# Designing an antibody Fv against a Mesorhizobium HicA family toxin

Target, a type II toxin-antitoxin system HicA family toxin from an unclassified Mesorhizobium (residues unprefixed): MKAAHRQTLDKIFANPVSASIKWRDVETLLVALGARVSEGRGSRVRFTLNGITLRVHRPHPSPDTKAYVVREIRTFLIDSGVEL

Starting Fv (heavy chain H: and light chain L:, each numbered sequentially): VH: QVQLTESGPGLVAPSQSLSITCTVSGFSRTSSVIHWVRQPPGKGLEWLVVIIGNYPLDYNSALKSRLSISKDNSKSQVFLKMNSLQTDDTAMYYCARRSKTIYWGQGTTLTVSS VL: DIELTQSPATLSVTPGDSVSLSCRASQSLGDRLHWYQQKSHESPRLLIKYVNQLESGIPSRFSGSGSGTDFTLSINSVETEDFGMYFCQQLYDIALTFGGGTKLEIK

Computed backbone of the complex, before any changes:
Amino acid sequence: MKAAHRQTLDKIFANPVSASIKWRDVETLLVALGARVSEGRGSRVRFTLNGITLRVHRPHPSPDTKAYVVREIRTFLIDSGVEL
Amino acid sequence: QVQLTESGPGLVAPSQSLSITCTVSGFSRTSSVIHWVRQPPGKGLEWLVVIIGNYPLDYNSALKSRLSISKDNSKSQVFLKMNSLQTDDTAMYYCARRSKTIYWGQGTTLTVSS
Amino acid sequence: DIELTQSPATLSVTPGDSVSLSCRASQSLGDRLHWYQQKSHESPRLLIKYVNQLESGIPSRFSGSGSGTDFTLSINSVETEDFGMYFCQQLYDIALTFGGGTKLEIK
Repeated sequence: MKAAHRQTLDKIFANPVSASIKWRDVETLLVALGARVSEGRGSRVRFTLNGITLRVHRPHPSPDTKAYVVREIRTFLIDSGVEL
Repeated sequence: QVQLTESGPGLVAPSQSLSITCTVSGFSRTSSVIHWVRQPPGKGLEWLVVIIGNYPLDYNSALKSRLSISKDNSKSQVFLKMNSLQTDDTAMYYCARRSKTIYWGQGTTLTVSS
Repeated sequence: DIELTQSPATLSVTPGDSVSLSCRASQSLGDRLHWYQQKSHESPRLLIKYVNQLESGIPSRFSGSGSGTDFTLSINSVETEDFGMYFCQQLYDIALTFGGGTKLEIK
């Protein structure tokens, strides 16, 4: 795993839940882990990995990932079986 | 293929501490995402704590002050410790692995009695 | 914190009856809900994953439905082996939160 992806993963699982994780870094991580990306209406995006689906909105105008989205990403990564 | 086996002391006196071990084995191993869950006799399932690979832990907030969890990756073991045991801590203690599905151990009984 | 409320607490039926068990969440879970069966002195057995996906080896008389905050487990024509406890479990966050259970017992 690339160092930049490891850093993003570390931020995702840090306590307390971070509000400063750049969405671009999250999306890049999920794609690097092999997630399939599907676009929905408006800001909606879907990630699929190992039969598990994450449905979220891309943040706008802030580049930062909201805390509740970080929690959903944690569950997605755990349930998809990614090596943490 | 994934197998979880709990082992523990069985009977403990009040005010003492619990230490129980979850041994994880199996074909398709991910990073250890191991939960501890307990079930008092005739009651529901109560989540206690999770360890997520090498990341910070999360605890049942009501029990956090009495719980600790650790692991030994070389032995594929996760350890639950609980301090200041009382009789209402009597329960079946399960470890469970959360991945694509949830794999349950058979459980180990803890009785807290004088 | 997510809370799961199951109802009824106890359901007394005769074999052959069809029943529905309710699970209500304190917040939307999407499709992130599992159903378990637990018989005395056994670990929980997964019945249905993600609301309506029947686990391998589970009889087709079991089915699940619902979304968001309201979920139902249905058993068509209860058999004697079906008596026991039924739990819902949320998978929306990392905690393993369970409902209080419904006891299915013989009338």

All structures and binding outcomes here are predictions, with no experimental measurements behind them.

## Round 1: H:K100I/L:Y92F

In the starting design, the first incumbent, H:K100 in CDR-H3 hydrogen-bonds to the backbones of N50 and D79, and L:Y92 in CDR-L3 to E72 and T75. After both edits, the binder shows a predicted loss in affinity.

H:I100 rests on I52, which L:Y50 leaves, and L:F92 only grazes T75. The missing hydrogen bonds are a plausible cost, though neither edit is isolated.

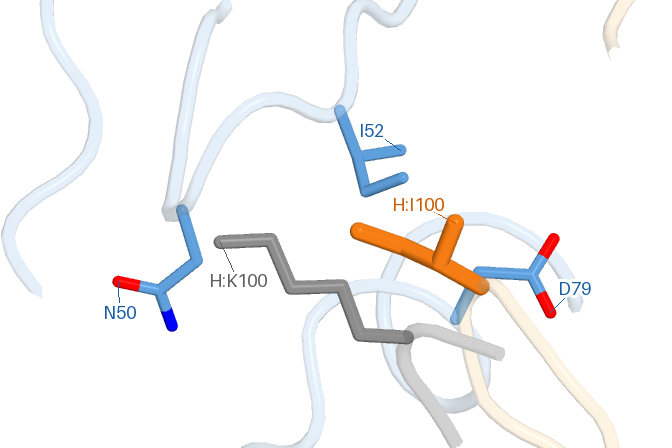
H:K100I with N50, I52 and D79; the old side chain is gray, the new one orange and the target's residues blue. Dashes in these pictures mark polar contacts in a single prediction; some don't hold up in repeat predictions, and the text doesn't count them.

## Round 2: H:S31N/H:R98K/L:L91I

H:S31 lies against E83 and L84, H:R98 contacts I78 and salt-bridges D79, and L:L91 skims T75 and D79. With these edits, the binder is predicted to grip the target far worse.

H:K98 keeps the salt bridge but loses I78, H:N31 retains only E83, and L:Y92 releases E72. Conserving charge apparently does not suffice when surrounding contacts go.

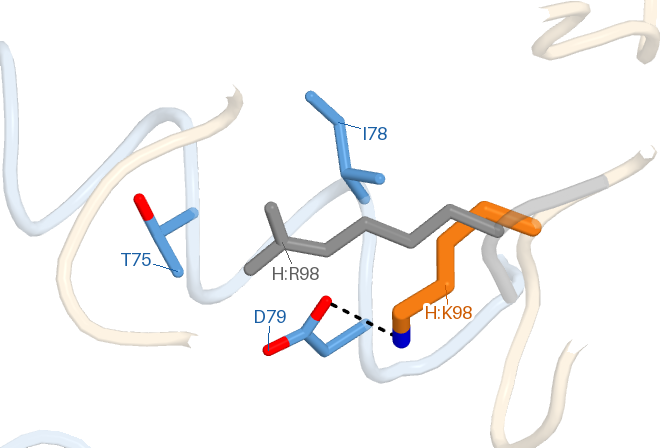
H:R98K with T75, I78 and D79.

## Round 3: H:K100L

Leucine alone replaces the lysine that bonds to the N50 and D79 backbones. The predicted outcome for binding is an improvement, and this becomes the incumbent.

H:L100 nestles against N50, S80 and G81, while L:R32 gains a salt bridge to D79. Close nonpolar packing seems worth more here than the lost hydrogen bonds.

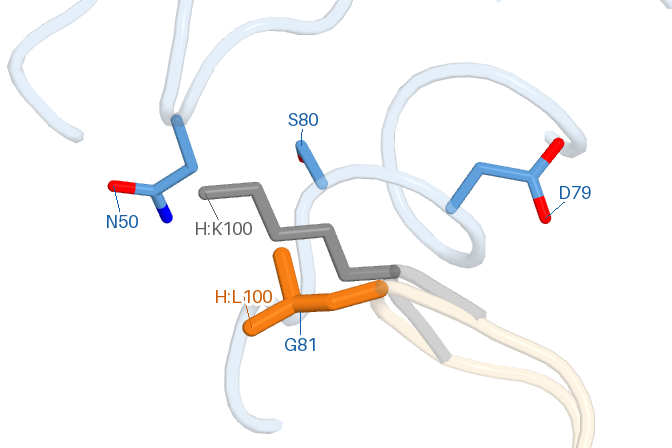
H:K100L with N50, D79, S80 and G81.

## Round 4: H:S99K

H:S99 sits at the edge of I78, D79 and G81. The computed verdict on lysine here is destabilizing for binding.

H:K99 contacts G81 and H:L100 gains a backbone hydrogen bond to D79, so the contacts do not explain the decline. Confining a long, charged side chain without a partner may be costly.

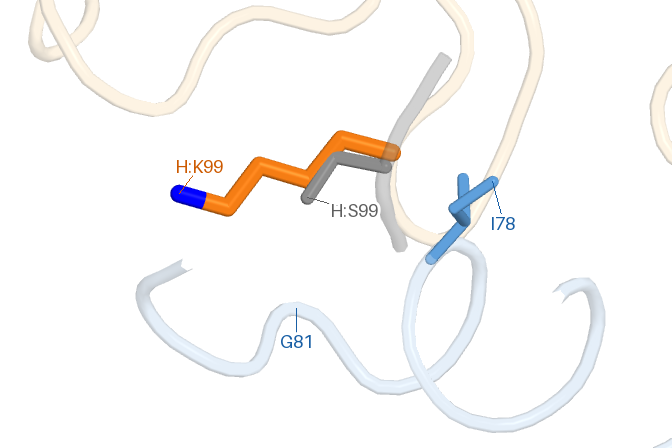
H:S99K with I78 and G81.

## Round 5: L:L54R/L:Y92H/L:I94V

L:L54 has no steady target contact, L:Y92 bonds to E72, and L:I94 touches I78. The edits loosen the modelled grip.

L:R54 stays uninvolved and L:V94 reaches both R74 and I78. L:H92 still touches E72 but makes no hydrogen bond, perhaps because histidine is too short, and that is the most visible loss.

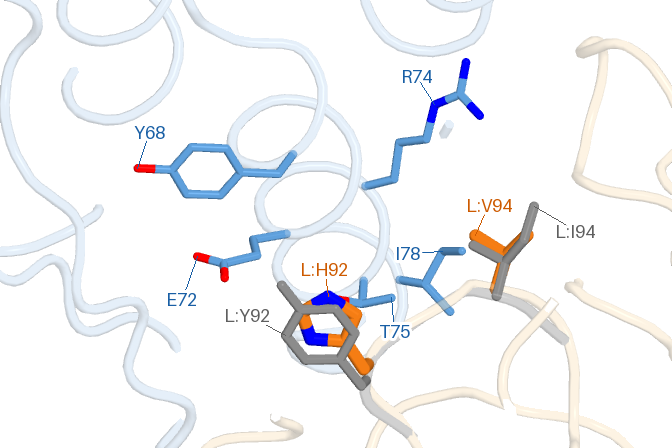
L:Y92H/L:I94V with Y68, E72, R74, T75 and I78.

## Round 6: H:S31T/H:L100I

H:S31 touches E83, and H:L100 occupies the N50, S80 and G81 patch. After these edits, affinity is predicted to fall below the incumbent's.

H:T31 disengages and H:I100 moves to I52, as in round 1. H:R98 loses I78, L:R32 loses D79, and L:Y50 loses I52. Isoleucine matches leucine in size, so shape probably matters, although H:S31T may contribute.

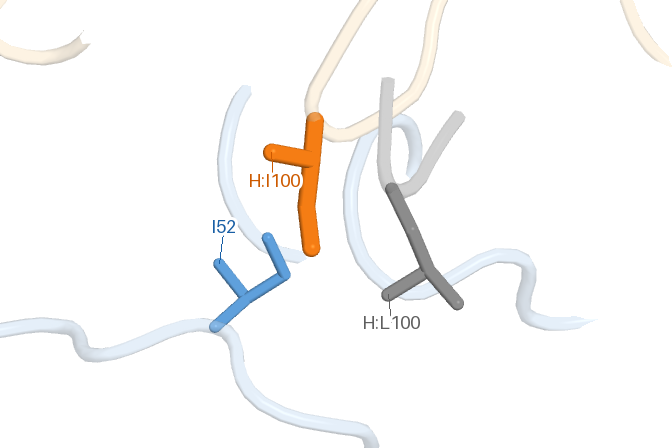
H:L100I with I52, the old binder laid onto the new pose.

## Round 7: H:I52K/L:Y50H/L:Y92D

H:I52 in CDR-H2 contacts F13 and I78, L:Y50 rests on the target's I52, and L:Y92 bonds to E72. With these edits, the predicted grip is far worse.

The pose shifts. H:K52 turns to V82 and L84, L:H50 disengages, L:D92 leaves E72, and H:Y55 loses its R6 bond and F13 contact. Putting charges against a hydrophobic patch and near a glutamate could both hurt.

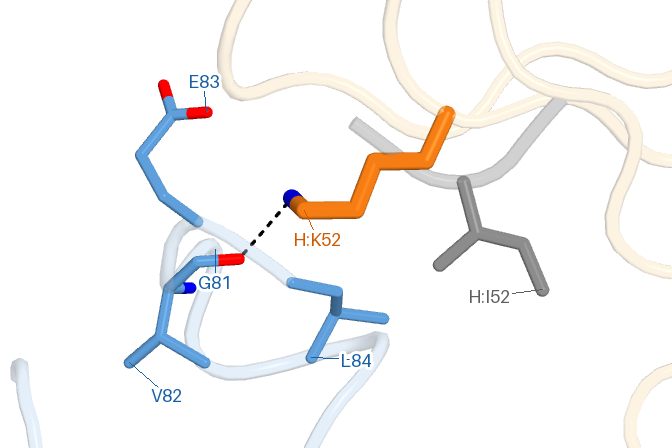
H:I52K with G81, V82, E83 and L84, the old binder laid onto the new pose.

## Round 8: H:N54M/H:L57M/H:L100V

H:N54 brushes L84, the H:L57 backbone bonds to N15, and H:L100 contacts N50, S80 and G81. The expected outcome for binding is a steep decline.

Both methionines make only glancing contact, and H:V100 just reaches I52. H:R98, L:R32 and L:Y50 lose the same contacts as in round 6, suggesting that leucine supports its neighbors too.

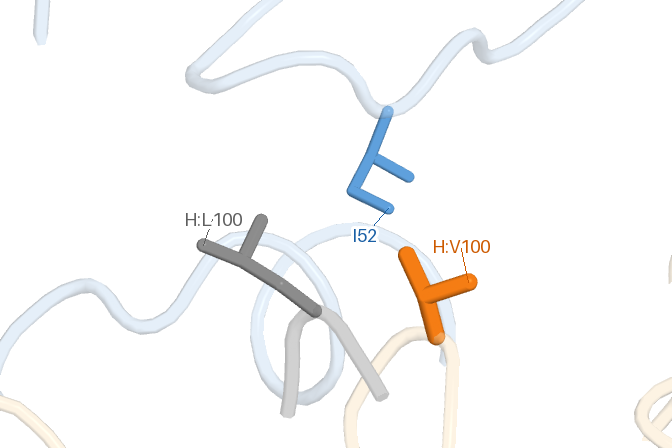
H:L100V with I52, the old binder laid onto the new pose.

## Round 9: H:V33I/H:N54Y

H:V33 in CDR-H1 contacts I78, while H:N54 lies at the fringe of L84. The predicted verdict is strongly destabilizing for binding.

H:I33 adds L84 and H:Y54 finds no steady partner. H:Y55 loses its R6 bond and its packing with L9 and D10. Extra bulk nearby may push that tyrosine off the N-terminal helix.

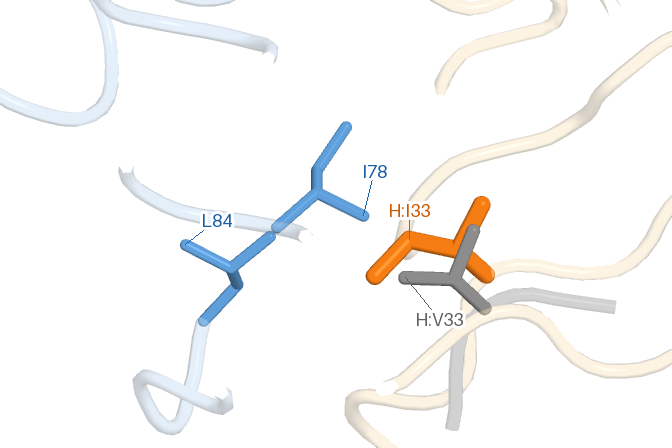
H:V33I with I78 and L84.

## Round 10: H:Y55I/H:L100Q/L:Y92L

H:Y55 bonds to R6 and D10 and lies against L9, F13 and L84. H:L100 contacts N50, S80 and G81, and L:Y92 bonds to E72. The edits greatly loosen the computed grip.

H:I55 makes no steady contact, L:L92 holds only T75 through its backbone, and H:Q100 moves to I52 while bonding to the N50 backbone. Aliphatic side chains cannot supply the tyrosines' hydrogen bonds, which probably explains much of the loss.

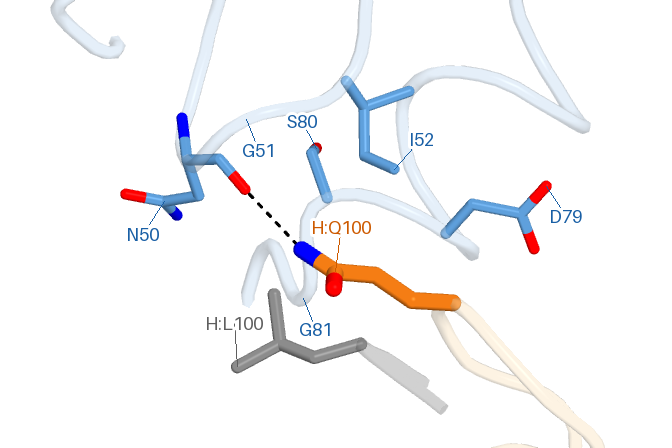
H:L100Q with N50, G51, I52, D79, S80 and G81.

## Round 11: H:I52S/H:S99K

H:I52 contacts F13 and I78, and H:S99 borders I78, D79 and G81. After these edits, the binder shows a large predicted loss in affinity.

The pose shifts, H:S52 bonds to the L84 backbone, and H:Y55 loses contacts with R6, L9 and D10. H:S99K alone costs less in round 4, so removing the hydrophobic isoleucine likely adds to the damage.

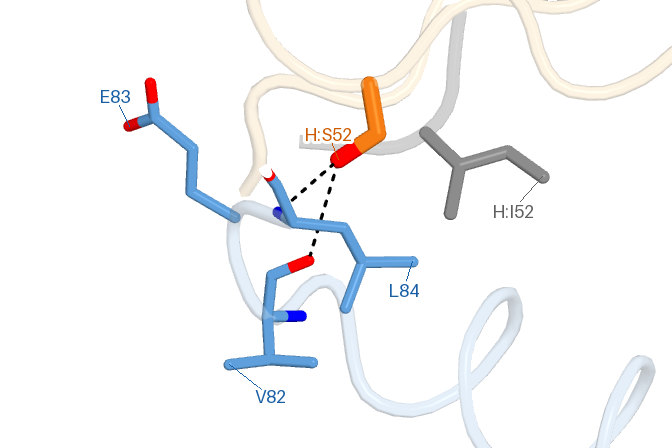
H:I52S with V82, E83 and L84, the old binder laid onto the new pose.

## Round 12: H:T30S/H:L100Q

H:T30 grazes E83, and H:L100 sits against N50, S80 and G81. With these edits, the binder is expected to grip the target worse.

H:S30 engages E83, while H:Q100 repeats its round 10 arrangement and L:R32 and L:Y50 lose their partners. Glutamine does not branch near the backbone as isoleucine and valine do, so such branching cannot fully explain this position's apparent preference for leucine.

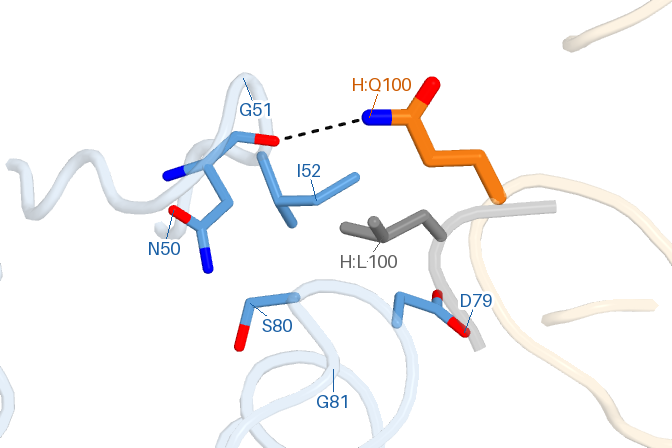
H:L100Q with N50, G51, I52, D79, S80 and G81.

## Round 13: H:Y55Q/H:R98D

H:Y55 holds the N-terminal helix at R6, L9, D10 and F13, and H:R98 holds the C-terminal helix at I78 and D79. The predicted outcome for binding is a severe decline.

The complex cannot be placed reliably, so new contacts are unknown. Losing the aromatic ring and bringing a negative charge toward D79 could each be responsible.

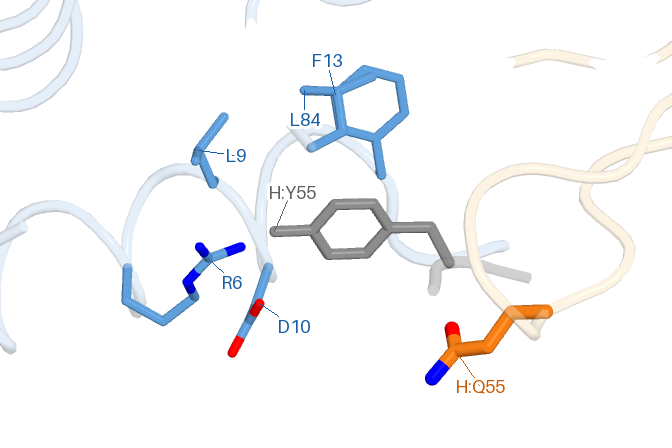
H:Y55Q with R6, L9, D10, F13 and L84, the variant laid onto the earlier design's pose.

## Round 14: H:L57V/H:S99G

The H:L57 backbone bonds to N15, and H:S99 lightly touches I78, D79 and G81. The computed verdict is stabilizing for binding, and both edits enter the incumbent.

Both new residues make only faint contact. L:I94 gains R74, but the N15 bond, the L:R32 salt bridge and the H:Y55 contact with L84 disappear. The contacts do not explain the gain; glycine may let CDR-H3 settle more comfortably.

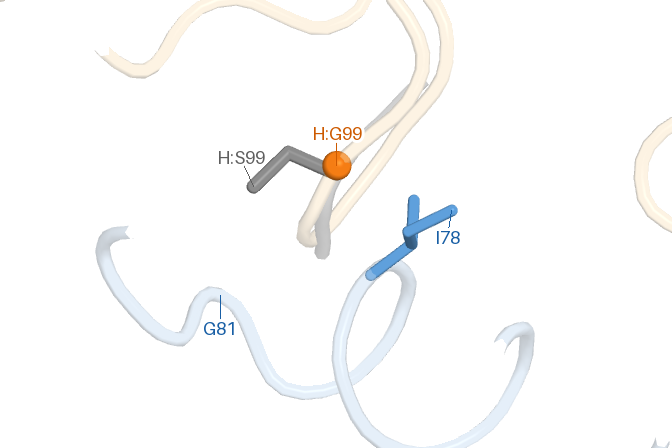
H:S99G with I78 and G81.

## Round 15: L:L29I

L:L29 in CDR-L1 has no steady contact with the target. The edit leaves the predicted grip about as it was, and the incumbent stays.

L:I29 is equally uninvolved, as expected for a conservative swap away from the interface.

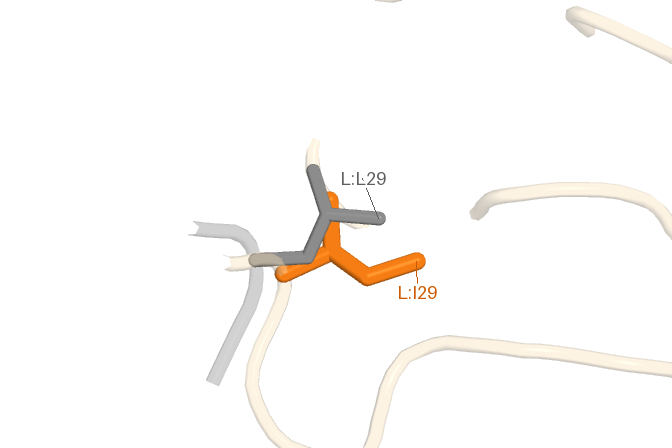
L:L29I, with no target residue close enough to draw.

## Round 16: H:V33E/H:P56Y

H:V33 contacts I78 and H:P56 contacts N15. After these edits, predicted affinity falls far below the incumbent's.

H:E33 still meets I78, placing a charge against a nonpolar side chain. H:Y56 reaches F13 and R74, while H:Y55 loses F13 and both hydrogen bonds. The new ring may displace its neighbor, or the loop may need proline's rigidity.

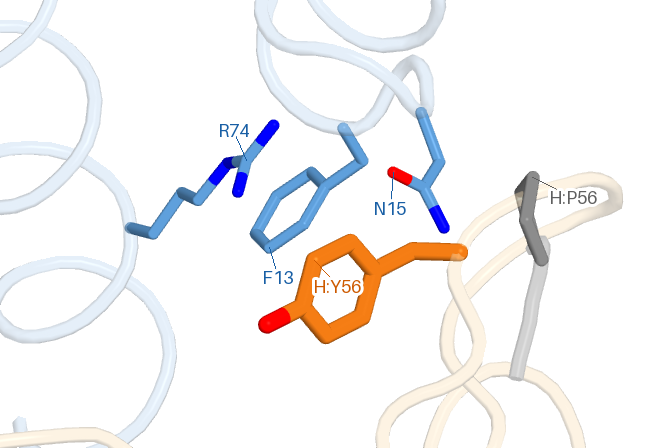
H:P56Y with F13, N15 and R74.

## Round 17: H:R29L/H:D58E/L:G30D

None of H:R29, H:D58 and L:G30 steadily touches the target. With these edits, the binder is predicted to grip better, and all three are kept.

H:E58 bonds to N15 and salt-bridges R74, probably thanks to its longer reach. L:D30 salt-bridges R55, although the like-charged L:R32 now lies near R55 too, and H:L29 remains out of contact. The new charge pairs are the likely benefit, but no edit is isolated.

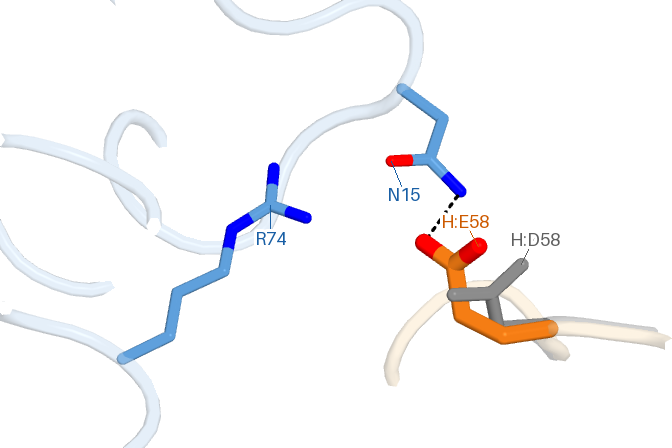
H:D58E with N15 and R74.

## The resulting design

The round 17 design is the best overall, with a confidently modelled interface and far better predicted binding than the start. It carries H:R29L/H:L57V/H:D58E/H:S99G/H:K100L/L:G30D.

Final Fv: VH: QVQLTESGPGLVAPSQSLSITCTVSGFSLTSSVIHWVRQPPGKGLEWLVVIIGNYPVEYNSALKSRLSISKDNSKSQVFLKMNSLQTDDTAMYYCARRGLTIYWGQGTTLTVSS VL: DIELTQSPATLSVTPGDSVSLSCRASQSLDDRLHWYQQKSHESPRLLIKYVNQLESGIPSRFSGSGSGTDFTLSINSVETEDFGMYFCQQLYDIALTFGGGTKLEIK

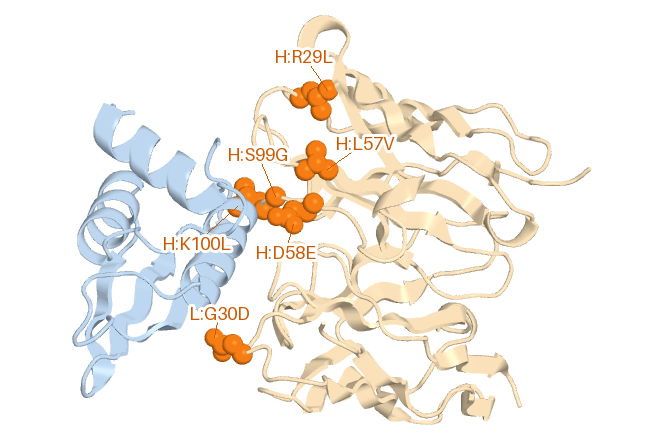
The whole final complex, with the target pale blue, the binder pale orange and side chains that differ from the start as orange spheres.

## What this target wants

The predictions favor a hydrophobic center, with H:V33 against I78 and H:I52 against F13, flanked by hydrogen-bonding tyrosines. H:Y55 engages R6, D10 and F13, and every variant that breaks its R6 bond is predicted to bind far worse. L:Y92 engages E72, and L:Y50 covers the target's I52.

In CDR-H3, they favor H:R98 to reach both I78 and D79, a small residue at H:99, and H:L100 against N50, S80 and G81. That leucine is the only gain traced to a single edit. At the rim, they favor acidic partners for the target's arginines: H:E58 for R74, and L:D30 and L:D31 for R55.

They disfavor lysine at H:99. With less certainty, because the edits come in groups, they also disfavor polar or charged residues at H:33 and H:52, added bulk beside H:Y55, replacing the tyrosines, and isoleucine, valine or glutamine at H:100.